Mutating a nanobody against a Sedimenticola PqqD family chaperone

The target was the HPr-rel-A system PqqD family peptide chaperone from Sedimenticola.

Target sequence, possibly a single domain of the protein: MNLNGASLKVSHSAWSLATSGEYHWAQWNDSDEIVLYFTGSGDTFLISYFGYLLLDALKGSPKTAEDLDKLLSASDSIPHDLLPIPKEMIDSHLFHFQKLGLIEL

Starting nanobody, numbered sequentially rather than by an antibody scheme: QVQLVESGGGLVQAGGSLRLSCTASGRTFGLEGSAWFRQAPGKERDRVSAIRRSGSRTWYHDSVKGRFTISRDNAKNTVYLQMNSLKPEDTAVYYCAAFADEGGNDYVLKLYWGQGTQVTVSS

Folding the sequences together gives this model.
């Protein structure tokens, strides 16, 4: 079967930002956390800096969890003490973003 | 579903005090970031004060510094706004806003609004 679907592990699915709206970002006070307003749902979210980096990395083209790991691991934006990035950290963020309508296959 | 329930609004004379409360209920495990906003007739909704769950970090609009105090009781999922030395220009609908988890995570939180409570300060 040639499908990258829900019956496969998340690491094989290529994710995209949702096409139903625009992403508007702002900083929450003096913290590293980011406020996101997504016009597709009209919802506002508070997102960890790592979560922001994942969503930012999805601009331009679809990426798998493995693609995201490689990209972020090579990035100057990731704190050294977070490397290697725990696999479940990426998978959990992607899971919740999909449930909230912020990313799609 | 998270619901924010506000209380404590009312009519008060200038110089008086009120204490607003905002309690989260429904499927929530905490308020990670909370704020009070207010909207006076004919004006935009402005942030009055904010507080984070994990720390004592607070923020106050310049117009309320020294008169208003925000606090929280994490065990009760409740945020308070103590408003002292009230002035007629504090008259507004006060809204609670909170970022809350959607079950078992603290890295992507959704914003919820209360329905608002009227505060009227008479001279």
């Amino acid at each position: 079967m040639n499908l990258n679907g829900a019956s496969l592990k998340v690491s094989h699915s290529a994710w995209s930002l949702a096409t139903s709206g625009e992403y508007h970002w702002a900083q929450w006070n003096d913290s590293d956390e980011i406020v996101l307003y997504f016009t597709g749902s009209g919802d506002t979210f508070l997102i960890s800096y790592f979560g922001y980096l994942l969503l930012d990395a999805l601009k331009g083209s679809p990426k798998t969890a493995e693609d995201l790991d490689k990209l972020l691991s090579a990035s100057d934006s990731i704190p050294h003490d977070l490397l290697p990035i725990p696999k479940e950290m990426i998978d959990s963020h992607l899971f919740h973003f999909q449930k909230l309508g912020l990313i799609e296959l | 579903q998270v619901q924010l329930v506000e209380s404590g609004g009312g009519l008060v004379q200038a110089g008086g005090s009120l204490r607003l409360s905002c309690t989260a209920s429904g499927r929530t495990f905490g308020l990670e970031g909370s704020a009070w906003f207010r909207q006076a007739p004919g004006k935009e909704r402005d942030r009055v004060s904010a507080i984070r769950r994990s720390g004592s970090r607070t923020w106050y609009h310049d117009s309320v510094k020294g008169r208003f105090t925000i606090s929280r009781d994490n065990a009760k999922n409740t945020v308070y706004l103590q408003m002292n030395s009230l002035k007629p220009e504090d008259t507004a609908v006060y809204y609670c806003a909170a970022f809350a988890d959607e079950g078992g995570n603290d890295y992507v939180l959704k914003l919820y609004w209360g329905q608002g409570t009227q505060v009227t300060v008479s001279s």

All structures and binding effects described here were computed, and none was tested by experiment.

Round 1 made R57K+F99N in the starting nanobody, and predicted binding was reduced. In the binder's CDR2, R57 had formed a salt bridge with target D30, while F99 in CDR3 had rested against target W28, T44, F45 and L46. Lysine kept the charge with a shorter reach, whereas asparagine replaced an aromatic ring with a small polar amide. The variant could not be placed reliably on the target, and neither mutation could be blamed alone.

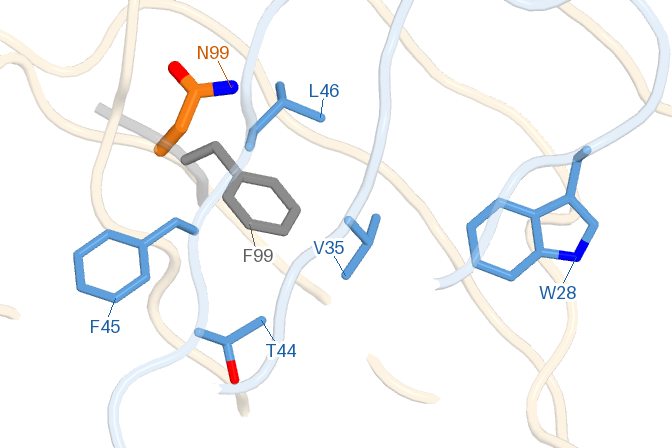
F99N near target W28, T44, F45 and L46, with the old side chain in gray, the new one in orange and target residues in blue. Here and below, any dashes link polar atoms that lie close in one sampled model; the text follows the consensus of the predictions, so the two can differ.

Round 2 tried K110Q in CDR3, with a strongly negative predicted effect. The lysine had lain against target D43 and F45 and formed a salt bridge with D43. Glutamine is neutral and shorter, but the variant gave no dependable model of the complex, so it was unclear whether the lost charge was the cause.

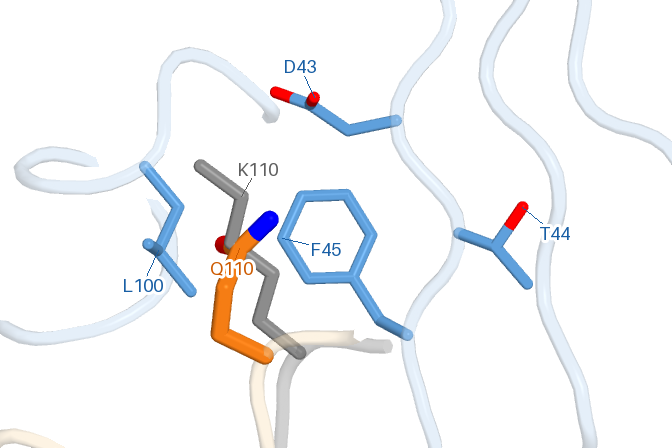
K110Q beside target D43, T44, F45 and L100.

In round 3, F99V reduced predicted binding. No trustworthy pose emerged to show what became of the contacts with target W28, T44, F45 and L46. Valine is hydrophobic but much smaller than phenylalanine, which suggested that this patch needed the reach and flat face of the ring as well as its nonpolar character.

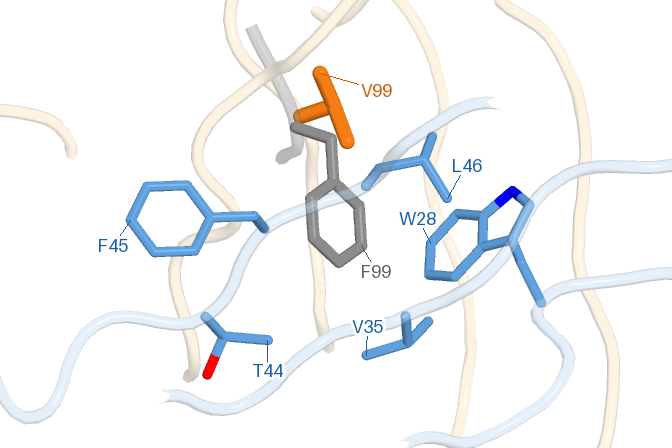
F99V with target W28, V35, T44, F45 and L46.

Round 4 introduced E102D in CDR3 and left predicted binding essentially unchanged. The glutamate had touched target L100, while aspartate, one methylene shorter, made no persistent contact. That touch apparently contributed little. The starting design remained the running best.

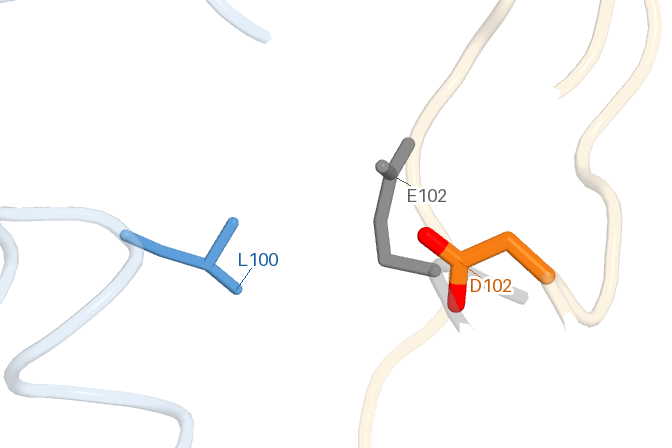
E102D and target L100.

For R52V, the CDR2 mutation of round 5, the predicted effect was negative. The arginine had leaned on target W28 and paired with the carboxylate of target E33. A long, positively charged side chain suits neighboring aromatic and acidic groups, and valine probably could replace neither interaction, although its pose was too uncertain to confirm this.

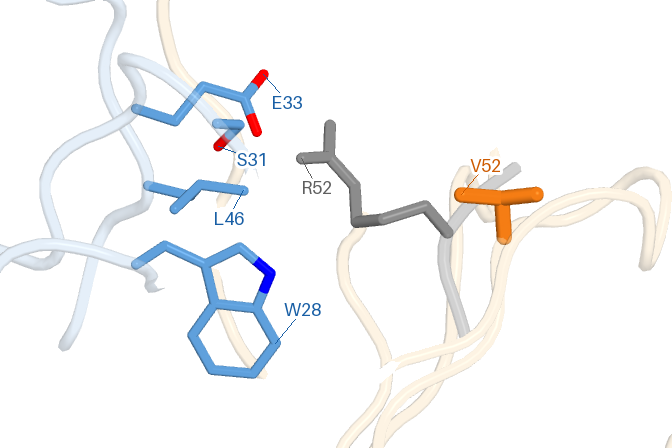
R52V near target W28, S31, E33 and L46.

Round 6 combined Y107F+K110E in CDR3, and predicted binding stayed about the same. Binder F107 kept the backbone hydrogen bond to target S48 and the packing against S92 and H93. Without the hydroxyl, it lay against target H96 instead of hydrogen bonding to it. Binder E110 still touched target F45 but put a negative charge near D43. The salt bridge therefore seemed dispensable, at least alongside F107, and the contacts did not explain why K110Q had fared so much worse. Neither mutation was kept.

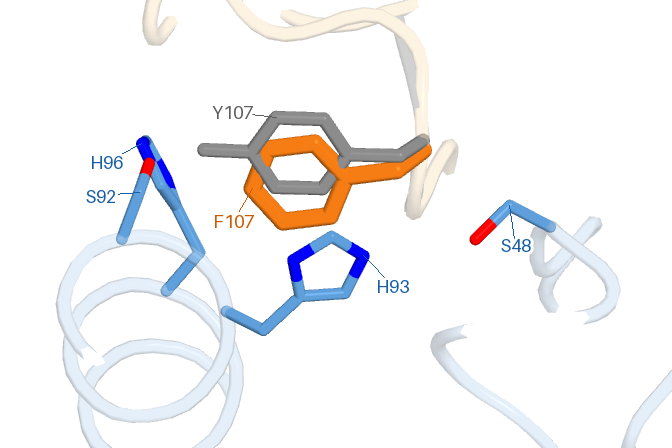
Y107F with target S48, S92, H93 and H96.

Round 7 paired R52L+L109I, and predicted binding was greatly reduced. Leucine removed the charge through which binder R52 had engaged target E33. In CDR3, L109 had met target L46 through both its side chain and a backbone hydrogen bond. With both positions changed and no credible bound structure, this round could not separate their effects.

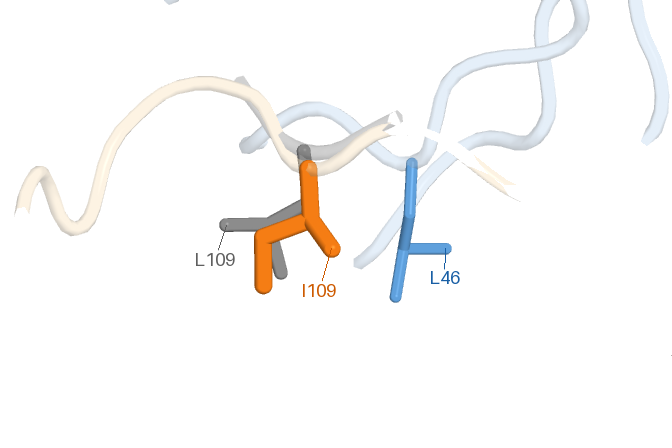
L109I, one mutation of the pair, beside target L46.

In round 8, V108Q in CDR3 had a large negative predicted effect. The valine had nestled among target I47, F97 and L100, all hydrophobic. The variant's placement was uncertain, but a likely explanation was the cost of burying a polar amide among side chains that offer it no hydrogen bonds.

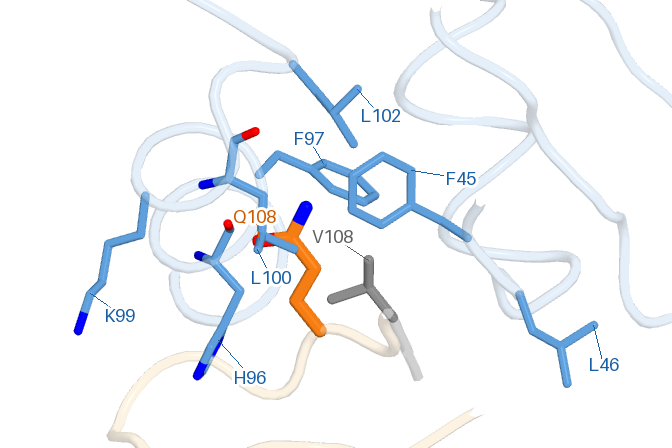
V108Q laid onto the earlier design's pose, near target F45, H96, F97 and L100.

Round 9 tested L109I alone, which reduced predicted binding. The backbone hydrogen bond to target L46 survived, but the packing against that residue disappeared. Isoleucine branches closer to the backbone than leucine, so shape seemed to matter even at equal size. The loss was milder than in round 7, implying that R52L had added to the damage there.

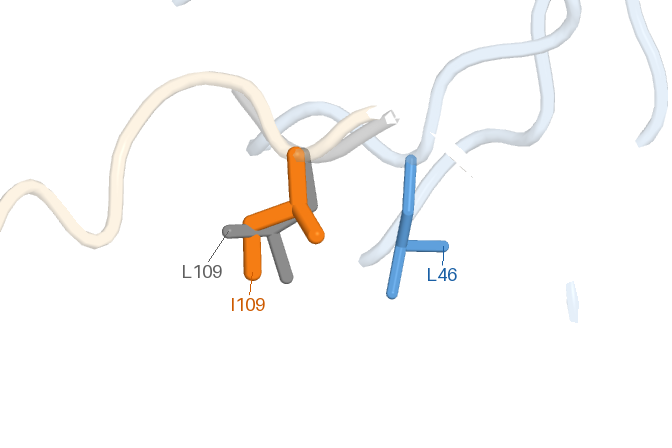
L109I and target L46.

Round 10 brought Y107H+V108W, and the predicted effect was strongly negative. Histidine shrank the ring that had lain along target S92 and H93, and tryptophan added considerable bulk beside target I47, F97 and L100. Crowding was plausible, but no reliable complex was obtained and either mutation could have been responsible.

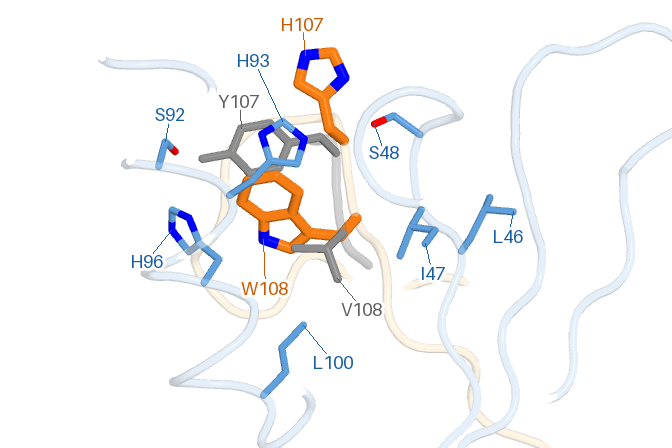
Y107H+V108W among target I47, S48, S92, H93, H96 and L100.

With V108I in round 11, predicted binding was about unchanged. Isoleucine retained target I47 and F97 and reached H93 in place of L100, while binder Y107 stopped packing against target S92. The gains and losses appeared to cancel, and the mutation was not adopted.

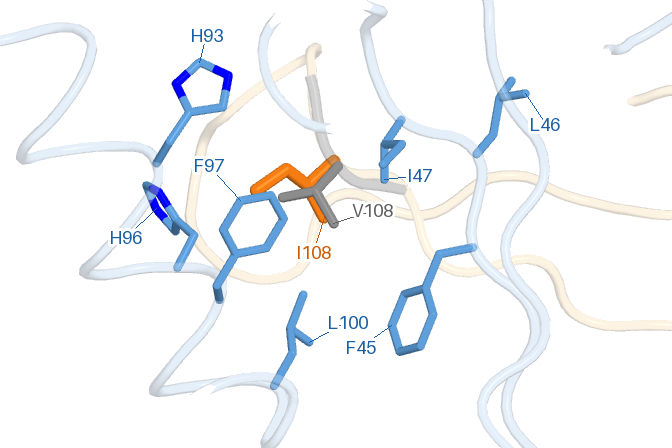
V108I with target I47, H93, F97 and L100.

Round 12 tried V108L, and the predicted effect was neutral. Leucine kept the valine's partners and also touched target F45 and H96. The site evidently tolerated a slightly larger aliphatic side chain without rewarding the extra contact. The starting design was still the running best.

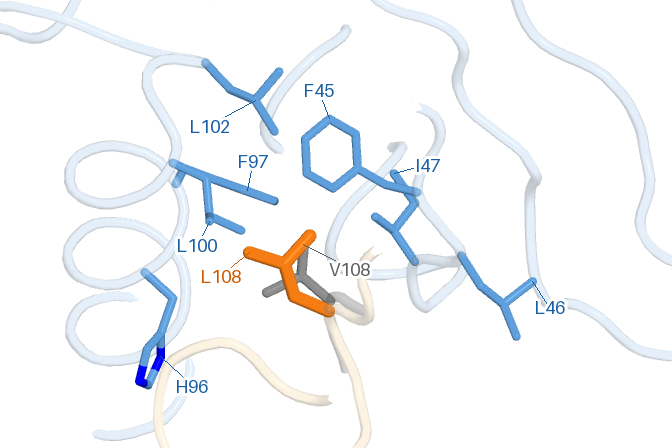
V108L among target F45, I47, H96, F97 and L100.

In round 13, R52S+F99Y sharply reduced predicted binding. Serine lacked the length and charge that arginine had presented to target W28 and E33, and tyrosine added a hydroxyl to the ring facing target W28, F45 and L46. Either could have been costly, and the modeled complex was too uncertain to say which.

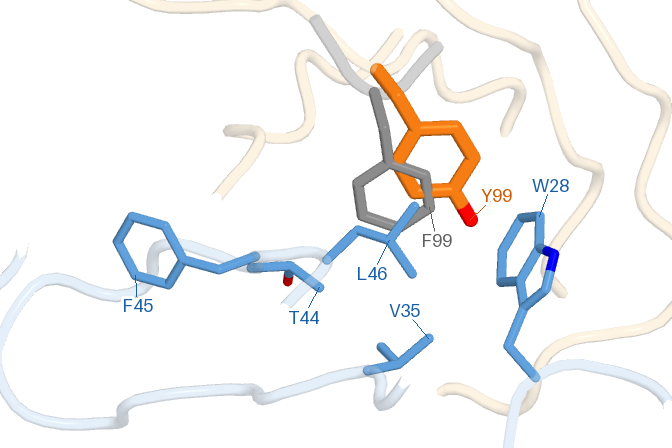
F99Y near target W28, V35, T44, F45 and L46.

Round 14 made N105V in CDR3, and predicted binding improved. Both asparagine and valine sat against target H96, so no new partner explained the gain. A nonpolar side chain may have lain more comfortably on the histidine ring, being easier to strip of water than an amide. The N105V design became the running best.

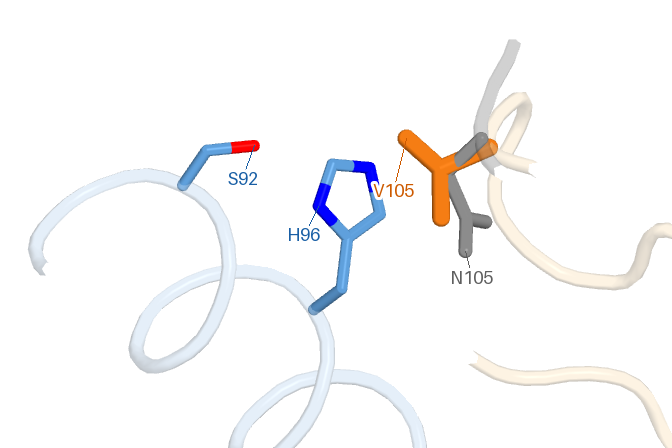
N105V beside target S92 and H96.

Round 15 added E32R+G103F to that design, with a positive predicted effect. In CDR3, G103 had offered a backbone hydrogen bond to target H96. Phenylalanine instead spread across target H96, K99 and L100, and binder Y107 gained packing against H96. Position 32 in CDR1 had no lasting target contact before or after. The new ring was the more visible explanation, but the charge reversal might also have helped against this acidic target, and neither was tested alone. Both were carried forward in the running best.

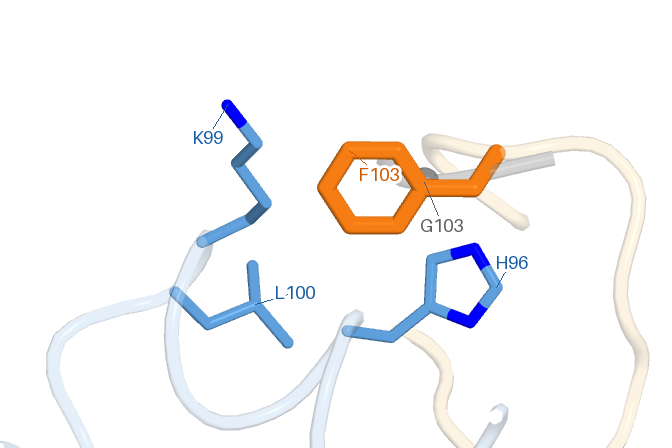
G103F with target H96, K99 and L100.

In round 16, E102P reduced predicted binding relative to the running best. Neither residue held a steady target contact in this background. Elsewhere, binder L111 gained contact with target F45, and binder W113 gained packing and a hydrogen bond with target T44, so the contacts did not account for the loss. Proline may have constrained the loop in a way that aspartate had not. E102 was retained.

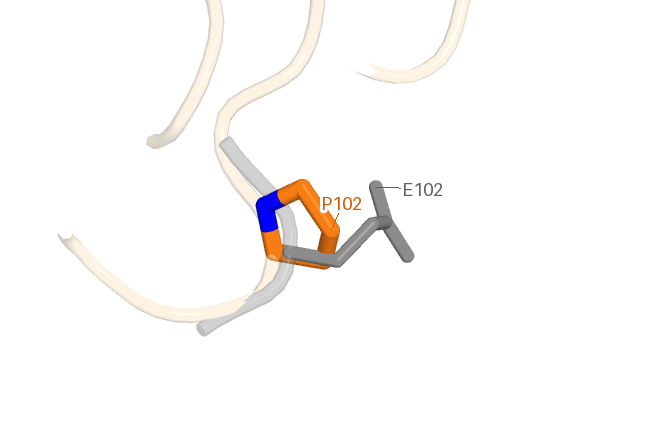
E102P, with no target residue close enough to be drawn.

Round 17 introduced L111F in CDR3, and the predicted effect was positive. The leucine had touched only target T44. Phenylalanine preserved that contact and the backbone hydrogen bond to T44 while extending to target W28, F45 and L46. The larger ring probably filled out the hydrophobic patch that it shared with binder F99, and the mutation was kept.

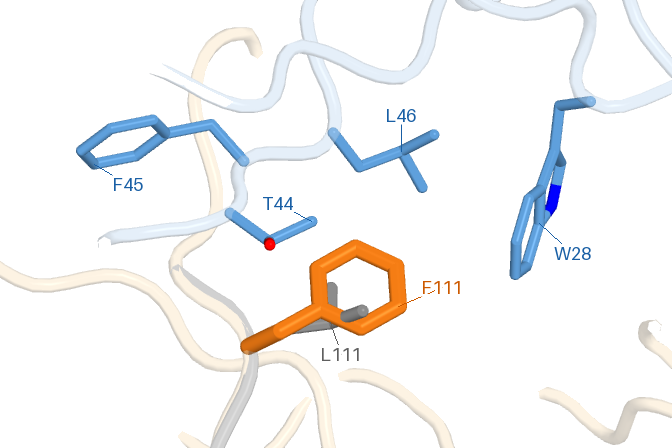
L111F among target W28, T44, F45 and L46.

The best design overall carried E32R+G103F+N105V+L111F. Its predicted binding was greatly improved over the start, and its interface was modeled with confidence.

Final sequence: QVQLVESGGGLVQAGGSLRLSCTASGRTFGLRGSAWFRQAPGKERDRVSAIRRSGSRTWYHDSVKGRFTISRDNAKNTVYLQMNSLKPEDTAVYYCAAFADEFGVDYVLKFYWGQGTQVTVSS

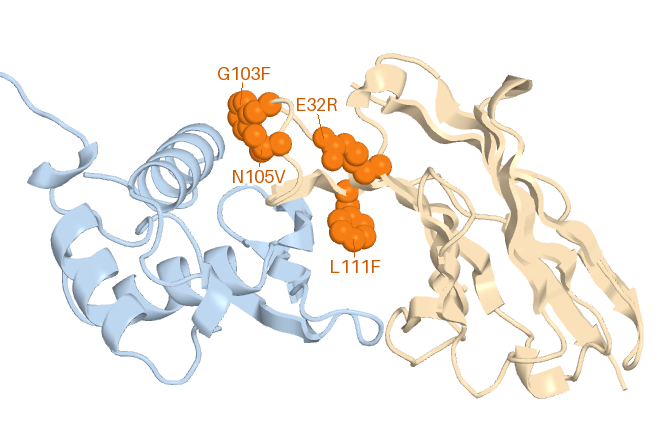
The final complex, with the target in pale blue, the binder in pale orange and side chains that differ from the start as orange spheres.

For this target, the predictions favored a CDR3 that ran along the target's strand, with binder residues 107, 109 and 111 making backbone hydrogen bonds to target S48, L46 and T44. Around target W28, F45 and L46, they favored phenylalanine at binder positions 99 and 111 and leucine at 109. Against the helical surface from target S92 to L100, they favored valine at binder position 105, tyrosine at 107 (or possibly phenylalanine), a modest aliphatic residue at 108 and phenylalanine at 103, the last tested only together with R32.

Arginine was preferred at binder position 52, opposite target E33. In the final model, the binder's framework residues F37 and R47 and CDR2 residues R57 and W59 also held the target's W28 to D30 loop, although none was tested alone. Lysine was a safe choice at binder position 110, even though its salt bridge did not appear essential.

The predictions argued against small side chains at binder positions 52 and 99, glutamine at 108 or 110, isoleucine at 109 and proline at 102. Tryptophan at 108 was suspect too, but was tried only in a pair. Overall, they favored adding well-fitted nonpolar surface around the existing backbone pairing, while extra contacts alone were no guarantee of better predicted binding.